Designing an antibody Fv against a 4Fe-4S dicluster protein

The target is a 4Fe-4S dicluster domain-containing protein from an uncultured Roseibium species: MTLVITSTCIDVKDGVCTTVCPVDCIYEGERMFYIHPTECIECGMCESICPVDAIRYADEVEDEQRPFLALNEAAFLGGSGTVEEPGGWKKGDKPLKDPDELSVLVKRYSKEEVV

The starting Fv, numbered sequentially along each of its heavy (HC) and light (LC) chains: VH: EVQLVESGGGVVQPGGSLRLSCVASGFTFSDYNMNWVRQAPGKGLEWVAFVRNKRNLKYYAESVRGRFTISRDDSKNTVFLQMDSLRPEDTAIYYCAKESFLEGPDRLTPLFDHWGQGTLVTVSS VL: QSALTQPASVSGSPGQSITISCTGTSSDTGLFFYLSWYRQHPGEAPKAIIFDVSSRPSGISNRFSGSKFGNTASLTISGLQAEDEADYYCAAHLSDRNRLFGGGTKVTVL

Co-folded model of the target and the binder:
């Protein structure tokens, strides 16, 4: 587990992170992007460029954001419960289905968007 | 025109401290990552430190970790390098460098696209 | 311990082409994803001349070209001119936690 996308990506989906990834391991989901845990090479350029500061090295994720470690992996789980490798993402690919756990996390972080 | 102007260099004894400043103009400073790169006399370039835009995330070369601290003040368009426990091998010209992402054939790619003229730090007894 | 190895010096006559090599010491596939070249005239700051292995920033002459093969990147200067006399550094953005410069190559125009 190397880089992970966290809560500030939810319903923002800026997508510039996909333009810097040298291995195309960042996949569009319905409400956010997800980083594939074994395709990623830990270059960190996605973290460096994200305009909403959504991305972390796995070893630097804040405690309140740690559920996103499992969430990013869950986006790639197959029916057998193993992480599947889709082989890279290209713009225009069908979005991944968001893991069911995302709805629970959205409730937790929706209070951060109070105006 | 993009400009980066370093200051704060000088002569200091081993174990001493210096604080470098780099004042930026000609671009929206808060949108860009900033770096320090040094060059010992007659030697090559060595990356020293990085600070993230908009989030105060910092990384250091192993040779300076625990002794140097990078920081930024976006309201003053300034990046700083606090250098403590200085050693003779820290003697160098210190450049600040702006990191930009430029469009290559397949992806956006990082580059140190603008550099200051540097400030000389000499550590000697 | 990753390193970028460059020859210490390369020379050529006006009008010739010269090539500067930059060789990685590992099979790290990320070493050359973000490879750039910088030129430094004496007493001046470095200036970016190549990014992404082979792309030129705006304002850089097409006499400068870059390529890679295996674990070696190359900078070629065609139509060598007196103002090309400088030090040249390759650089790899291995990650935002680690940036690496080659040792530098002094180009002399004879």
């Amino acid at each position: 587990m190397t880089l992970v996308i966290t809560s500030t990506c939810i319903d923002v989906k800026d997508g510039v992170c996909t333009t810097v990834c040298p291995v195309d391991c960042i996949y569009e989901g319905e409400r956010m992007f997800y980083i594939h845990p074994t395709e990623c090479i830990e270059c960190g350029m996605c973290e460096s460029i994200c305009p909403v500061d959504a991305i972390r090295y796995a070893d630097e994720v804040e405690d309140e954001q740690r559920p996103f470690l499992a969430l990013n992996e869950a986006a790639f789980l197959g029916g057998s419960g193993t992480v599947e490798e889709p082989g890279g993402w290209k713009k225009g690919d069908k979005p991944l289905k968001d893991p069911d756990e995302l709805s629970v996390l959205v409730k937790r972080y929706s209070k951060e968007e109070v105006v | 025109e993009v400009q980066l102007v370093e200051s704060g260099g000088g002569v200091v004894q081993p174990g001493g401290s210096l604080r470098l400043s780099c004042v930026a103009s000609g671009f929206t400073f808060s949108d860009y990552n900033m770096n320090w790169v040094r060059q010992a006399p007659g030697k090559g370039l060595e990356w020293v430190a990085f600070v993230r835009n908009k989030r105060n995330l910092k990384y250091y070369a192993e040779s300076v970790r625990g002794r140097f601290t990078i920081s930024r003040d976006d309201s003053k368009n300034t990046v700083f390098l606090q250098m403590d426990s200085l050693r003779p091998e820290d003697t160098a010209i210190y450049y600040c460098a702006k990191e930009s992402f430029l469009e290559g054939p397949d992806r956006l790619t990082p580059l140190f696209d603008h550099w200051g003229q540097g400030t000389l730090v000499t550590v000697s007894s | 311990q990753s390193a970028l190895t460059q020859p210490a010096s390369v020379s050529g006559s006006p009008g010739q082409s010269i090539t500067i090599s930059c060789t990685g010491t590992s099979s790290d596939t990320g070493l050359f994803f973000y490879l750039s070249w910088y030129r430094q005239h004496p007493g001046e700051a470095p200036k970016a001349i190549i990014f992404d292995v082979s792309s030129r920033p705006s304002g850089i002459s097409n006499r400068f070209s870059g390529s890679k093969f295996g674990n070696t990147a190359s900078l070629t200067i065609s139509g060598l001119q007196a103002e090309d006399e400088a030090d040249y550094y390759c650089a790899a953005h291995l990650s935002d936690r680690n940036r690496l410069f080659g040792g530098g190559t002094k180009v002399t125009v004879l």

The structures and binding effects described here may be plausible, but all are computed rather than measured.

Q: What does HC Tyr59→Pro/LC Arg97→Pro do to the starting design, our first parent?

A: The pair is predicted to be deleterious. In the parent, both residues lie against target Tyr57, while HC Tyr59 hydrogen-bonds to target Glu60 and LC Arg97 forms salt bridges with target Asp59 and Glu60. Proline cannot supply these polar groups and restricts the backbone, but this design has no reliable pose in which to check either explanation. The parent changes only when a design improves on it, so both edits are dropped.

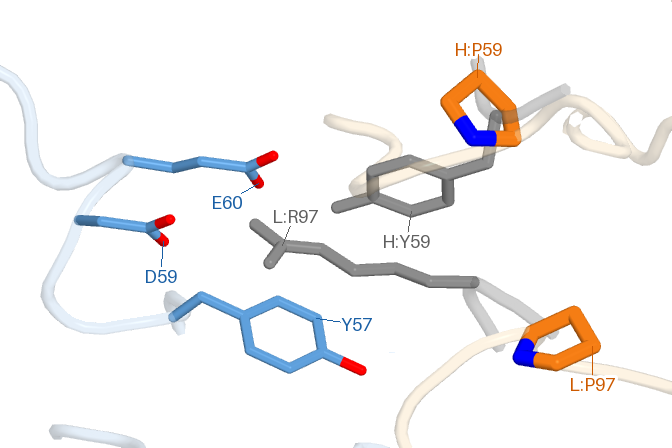
HC Tyr59→Pro/LC Arg97→Pro is overlaid on the parent's pose near target Tyr57, Asp59 and Glu60, with old side chains gray, new ones orange and target residues blue. In every panel, a dashed line is a polar contact in that particular model; the text counts only contacts that most of the models share.

Q: How does LC Tyr34→Phe/His93→Met fare?

A: It is expected to reduce affinity. Without the hydroxyl, LC Phe34 cannot hydrogen-bond to the backbone of target Val20, though it still touches target Pro22 and Met45. LC Met93 reaches target Cys43 and Met45, whereas the histidine has no consistent partner. Elsewhere, new backbone hydrogen bonds appear and HC Tyr59 loses target Glu60. Neither edit can be blamed alone.

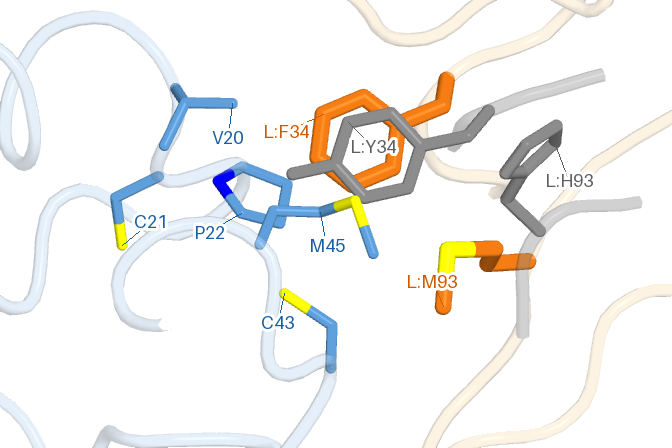
LC Tyr34→Phe/His93→Met is shown near target Val20, Pro22, Cys43 and Met45.

Q: What about HC Leu57→Lys/LC Tyr34→Phe?

A: The modelled interaction gets stronger, and this design becomes the parent. In CDR-H2, HC Leu57 only grazes target Glu47 and Glu60, while lysine forms a salt bridge with the latter. LC Phe34 again gives up its hydrogen bond but stays against target Pro22, Cys43 and Met45. A positive charge beside an acidic loop is a plausible source of the gain, although the lysine is not tested alone.

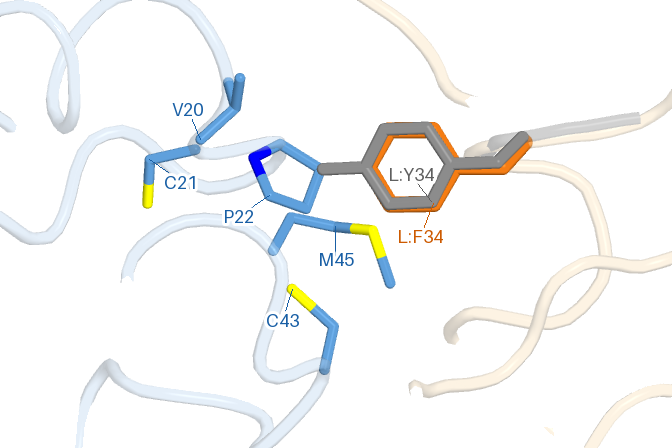
LC Tyr34→Phe is shown with target Val20, Pro22, Cys43 and Met45.

Q: What follows from HC Arg52→Leu, also in CDR-H2?

A: This edit is expected to enhance affinity and is carried forward. Arginine forms a salt bridge with target Glu47 and hydrogen-bonds to the backbone of target Glu47 and Ser48. Leucine simply rests against the same two helical residues, and HC Tyr59 picks up contact with target Tyr57. Perhaps the arginine's polar bonds do not repay the cost of stripping water from its charge.

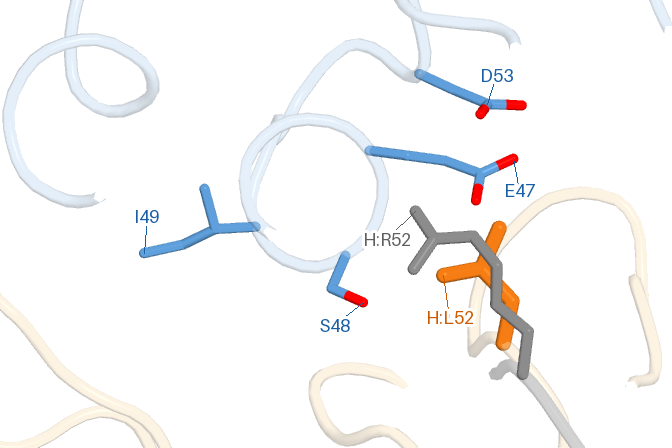
HC Arg52→Leu is shown beside target Glu47 and Ser48.

Q: Does HC Leu52→Ile make a difference?

A: It is predicted to be neutral, so leucine stays. Isoleucine covers the same target residues, Glu47 and Ser48, while neighbouring contacts are both gained and lost. The site seems to accept either branching pattern in a nonpolar side chain of this size.

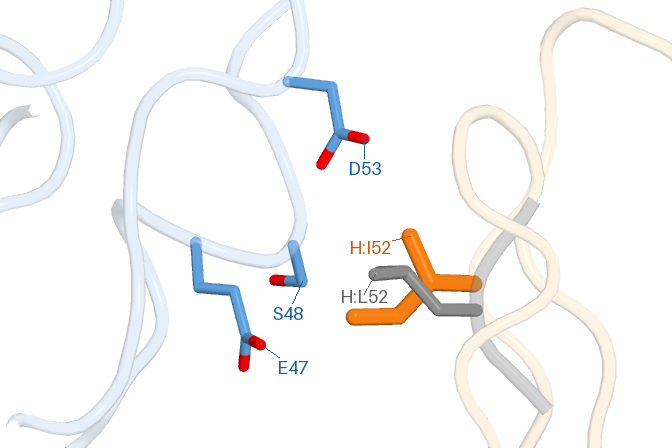
HC Leu52→Ile is shown with target Glu47, Ser48 and Asp53.

Q: What happens nearby with HC Phe50→Arg?

A: The modelled interaction gets weaker. Phenylalanine hardly reaches target Ser48, and arginine hydrogen-bonds to it, but HC Tyr59 and Lys57 lose contacts with target Glu60. One new hydrogen bond probably cannot offset those losses and a charge that finds no acidic partner on the target.

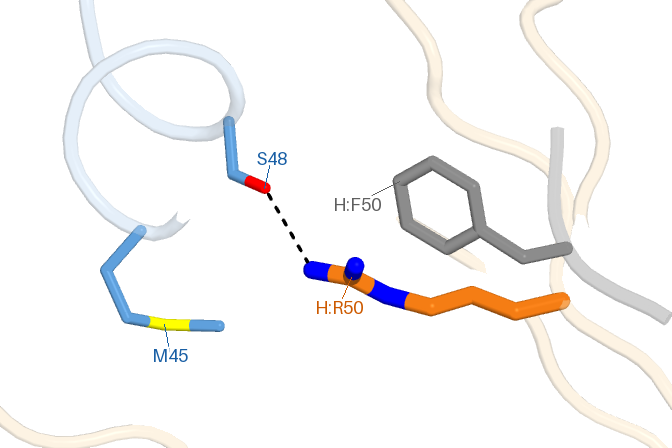
HC Phe50→Arg is shown near target Met45 and Ser48.

Q: How does the design respond to HC Arg55→Tyr?

A: Affinity is expected to fall. This CDR-H2 arginine pairs with target Glu47 and Asp53, despite the like charge of target Arg56 nearby. Tyrosine merely leans on target Asp53. HC Lys57 takes over the vacated salt bridges but abandons target Glu60, suggesting that this acidic surface needs both positive side chains.

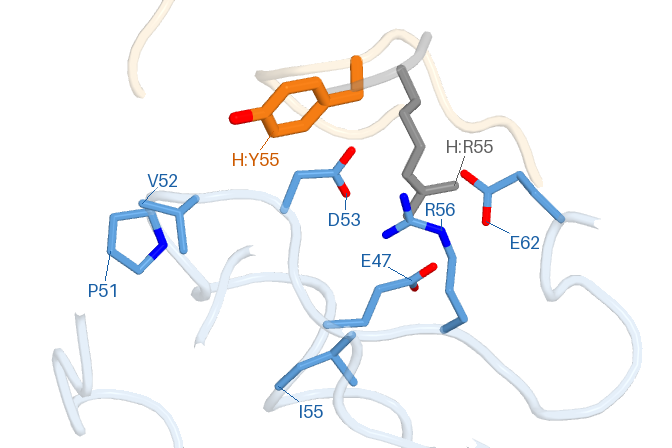
HC Arg55→Tyr is shown among target Glu47, Asp53 and Arg56.

Q: What is the effect of HC Leu108→Phe/LC Ser95→Phe?

A: Together they are predicted to be deleterious. In CDR-H3, HC Phe108 keeps the leucine's packing and backbone hydrogen bond with target Thr19. In CDR-L3, LC Ser95 touches target Cys43, whereas phenylalanine meets target Ile41, and the adjacent LC Asp96 loses its backbone bond to target Cys43. The bulkier ring may displace this LC loop, but the two effects are not separated.

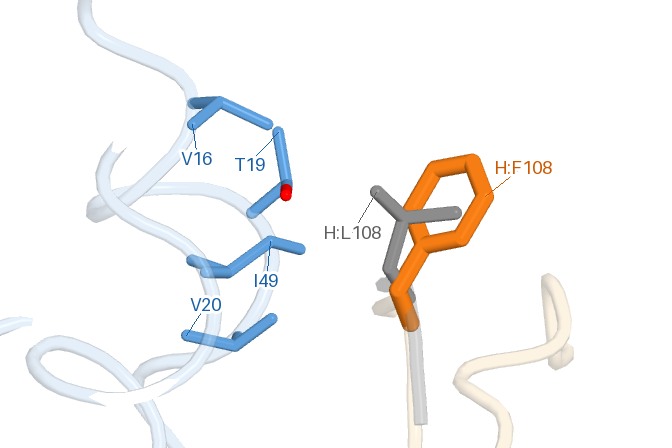
HC Leu108→Phe is shown with target Val16, Thr19, Val20 and Ile49.

Q: And HC Asn33→Arg/LC Leu94→Trp?

A: This combination is expected to reduce affinity. HC Asn33, in CDR-H1, only brushes target Ser48, while arginine lies against it and target Met45. LC residue 94 stays at the fringe of target Cys43 with either side chain. LC Asp96 loses a hydrogen bond to target Ser48 and HC Tyr59 loses packing with target Glu60, but the contacts point to no clear cause.

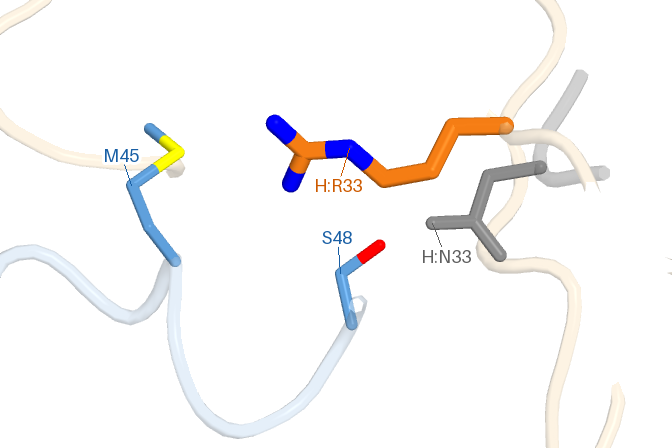
HC Asn33→Arg is shown beside target Met45 and Ser48.

Q: What does LC Phe34→Trp do in CDR-L1?

A: It weakens the modelled interaction. Both rings touch target Pro22, Cys43 and Met45, so the extra bulk finds no new partner. Meanwhile, HC Lys57 and Tyr59 lose packing with target Glu60, and the tyrosine also leaves target Tyr57. The larger ring may shift how the whole Fv sits.

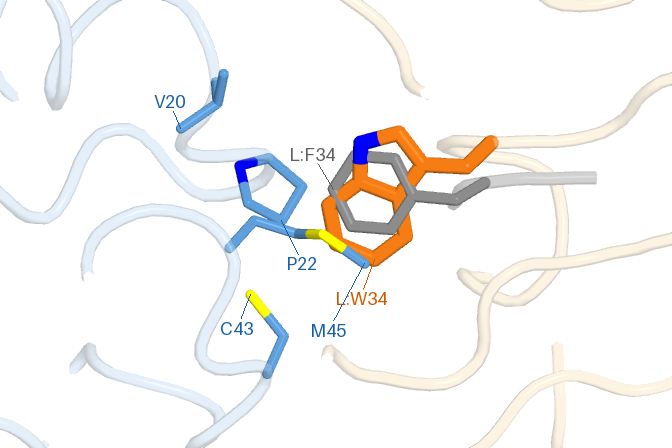
LC Phe34→Trp is shown with target Pro22, Cys43 and Met45.

Q: How does LC Arg97→Tyr compare with the parent?

A: The edit is predicted to be deleterious. Tyrosine preserves the contact with target Tyr57 but cannot replace the salt bridges to target Asp59 and Glu60, and HC Tyr59 loses that glutamate too. A new salt bridge from HC Arg107 to target Asp24 apparently does not compensate.

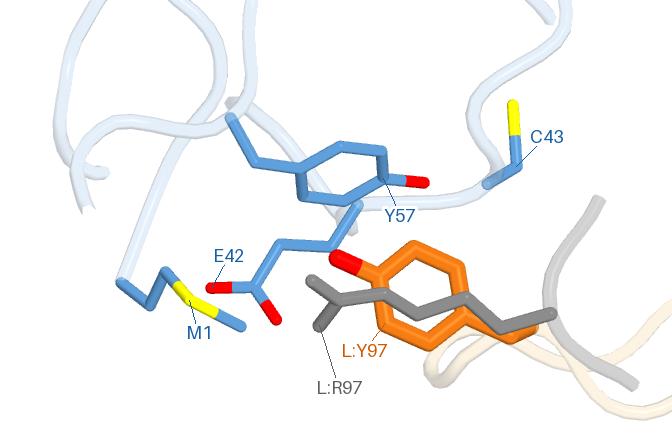
LC Arg97→Tyr is shown near target Glu42, Cys43 and Tyr57, with the parent overlaid on the new pose.

Q: What comes of HC Phe101→Leu in CDR-H3?

A: Lower affinity is expected. Phenylalanine spans a largely nonpolar helical patch formed by target Val20, Met45, Ser48 and Ile49. Leucine reaches only target Met45 and Ile49, so the breadth of the ring seems to matter as well as its hydrophobicity.

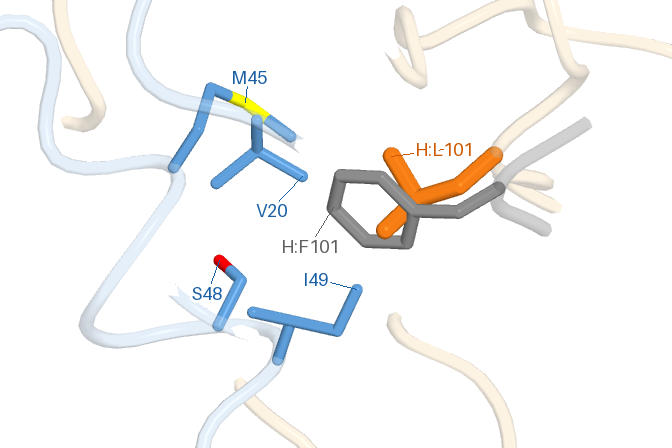
HC Phe101→Leu is shown with target Val20, Met45, Ser48 and Ile49.

Q: What about HC Leu108→Met in the same loop?

A: The modelled interaction is essentially unchanged, and the parent keeps leucine. Both residues touch target Thr19 and share a backbone hydrogen bond with it. That bond uses no side-chain atoms, which may explain the tolerance for a similarly sized replacement.

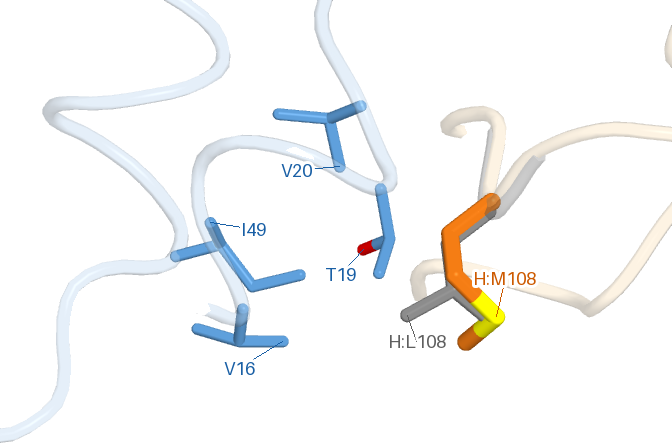
HC Leu108→Met is shown near target Thr19 and Val20.

Q: How does LC Arg97→Met fare?

A: It is expected to reduce affinity. Methionine retains target Tyr57 and adds contact with target Gly44 and Glu47, but the salt bridges to target Asp59 and Glu60 vanish, as does the hydrogen bond from HC Tyr59. Tyrosine at LC position 97 brings the same losses, suggesting that charge matters more here than added packing.

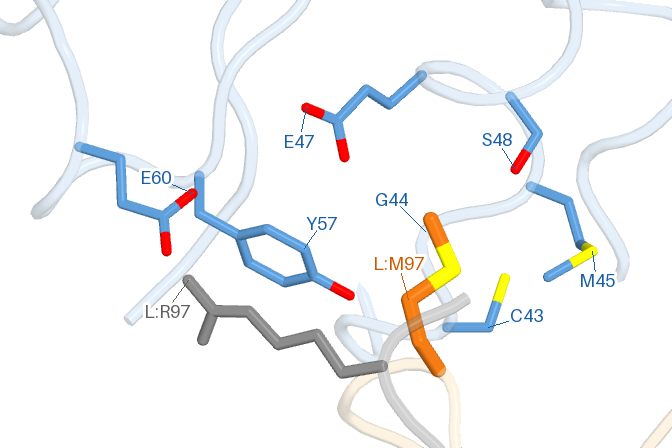
LC Arg97→Met is shown with target Gly44, Glu47, Tyr57 and Glu60.

Q: What happens next door with LC Asp96→Leu?

A: The edit is predicted to be beneficial and is kept. Aspartate hydrogen-bonds to target Ser48 but places a negative charge near target Glu47. Leucine gives up that bond, packs against target Glu47 and Tyr57, and gains a hydrogen bond from its own backbone to that tyrosine. The contact with target Gly44 and the backbone bond to target Cys43 both survive. Relief of repulsion and fuller packing probably act together.

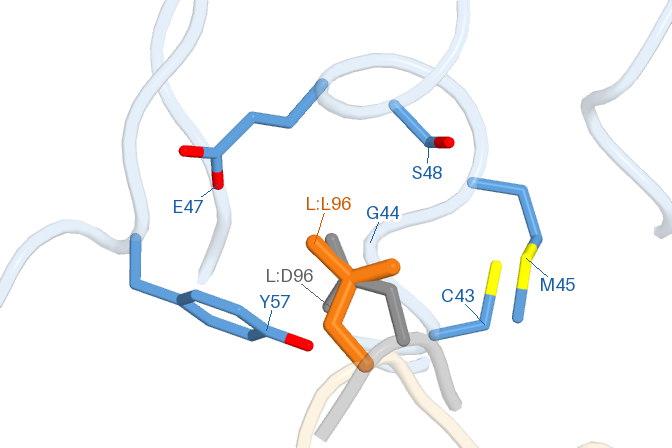
LC Asp96→Leu is shown among target Cys43, Gly44, Glu47, Ser48 and Tyr57.

The best design combines HC Arg52→Leu/Leu57→Lys with LC Tyr34→Phe/Asp96→Leu. Its interface is confidently modelled, and it is predicted to be far better than the start.

Its sequence is: VH: EVQLVESGGGVVQPGGSLRLSCVASGFTFSDYNMNWVRQAPGKGLEWVAFVLNKRNKKYYAESVRGRFTISRDDSKNTVFLQMDSLRPEDTAIYYCAKESFLEGPDRLTPLFDHWGQGTLVTVSS VL: QSALTQPASVSGSPGQSITISCTGTSSDTGLFFFLSWYRQHPGEAPKAIIFDVSSRPSGISNRFSGSKFGNTASLTISGLQAEDEADYYCAAHLSLRNRLFGGGTKVTVL

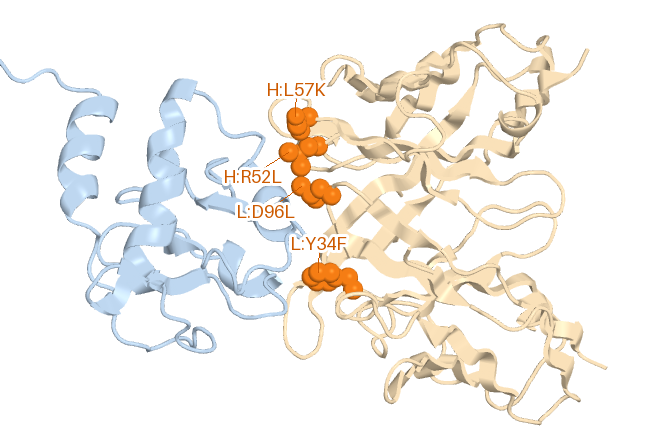
The final complex is shown with the target pale blue, the binder pale orange and side chains that differ from the start as orange spheres.

Against this target, the predictions favor aromatic cover for the nonpolar surface around target Val20, Pro22, Met45 and Ile49, supplied by HC Phe101 and LC Phe34. They favor positive charges at the acidic sites: HC Arg55 for target Glu47 and Asp53, LC Arg97 for target Asp59 and Glu60, and probably HC Lys57, which shares target Glu60 with HC Tyr59. Medium-sized nonpolar side chains suit HC position 52 and LC position 96, even though both lie beside target Glu47. The backbone bonds from HC Leu108 to target Thr19 and from LC Leu96 to target Cys43 appear worth preserving.

The predictions argue against removing the charge at HC position 55 or LC position 97, placing an acid beside target Glu47, shrinking HC Phe101 or enlarging LC Phe34 to tryptophan. Nor is arginine favored at HC position 50 or 52, so even on this acidic surface, the expected value of a positive charge depends on where it sits.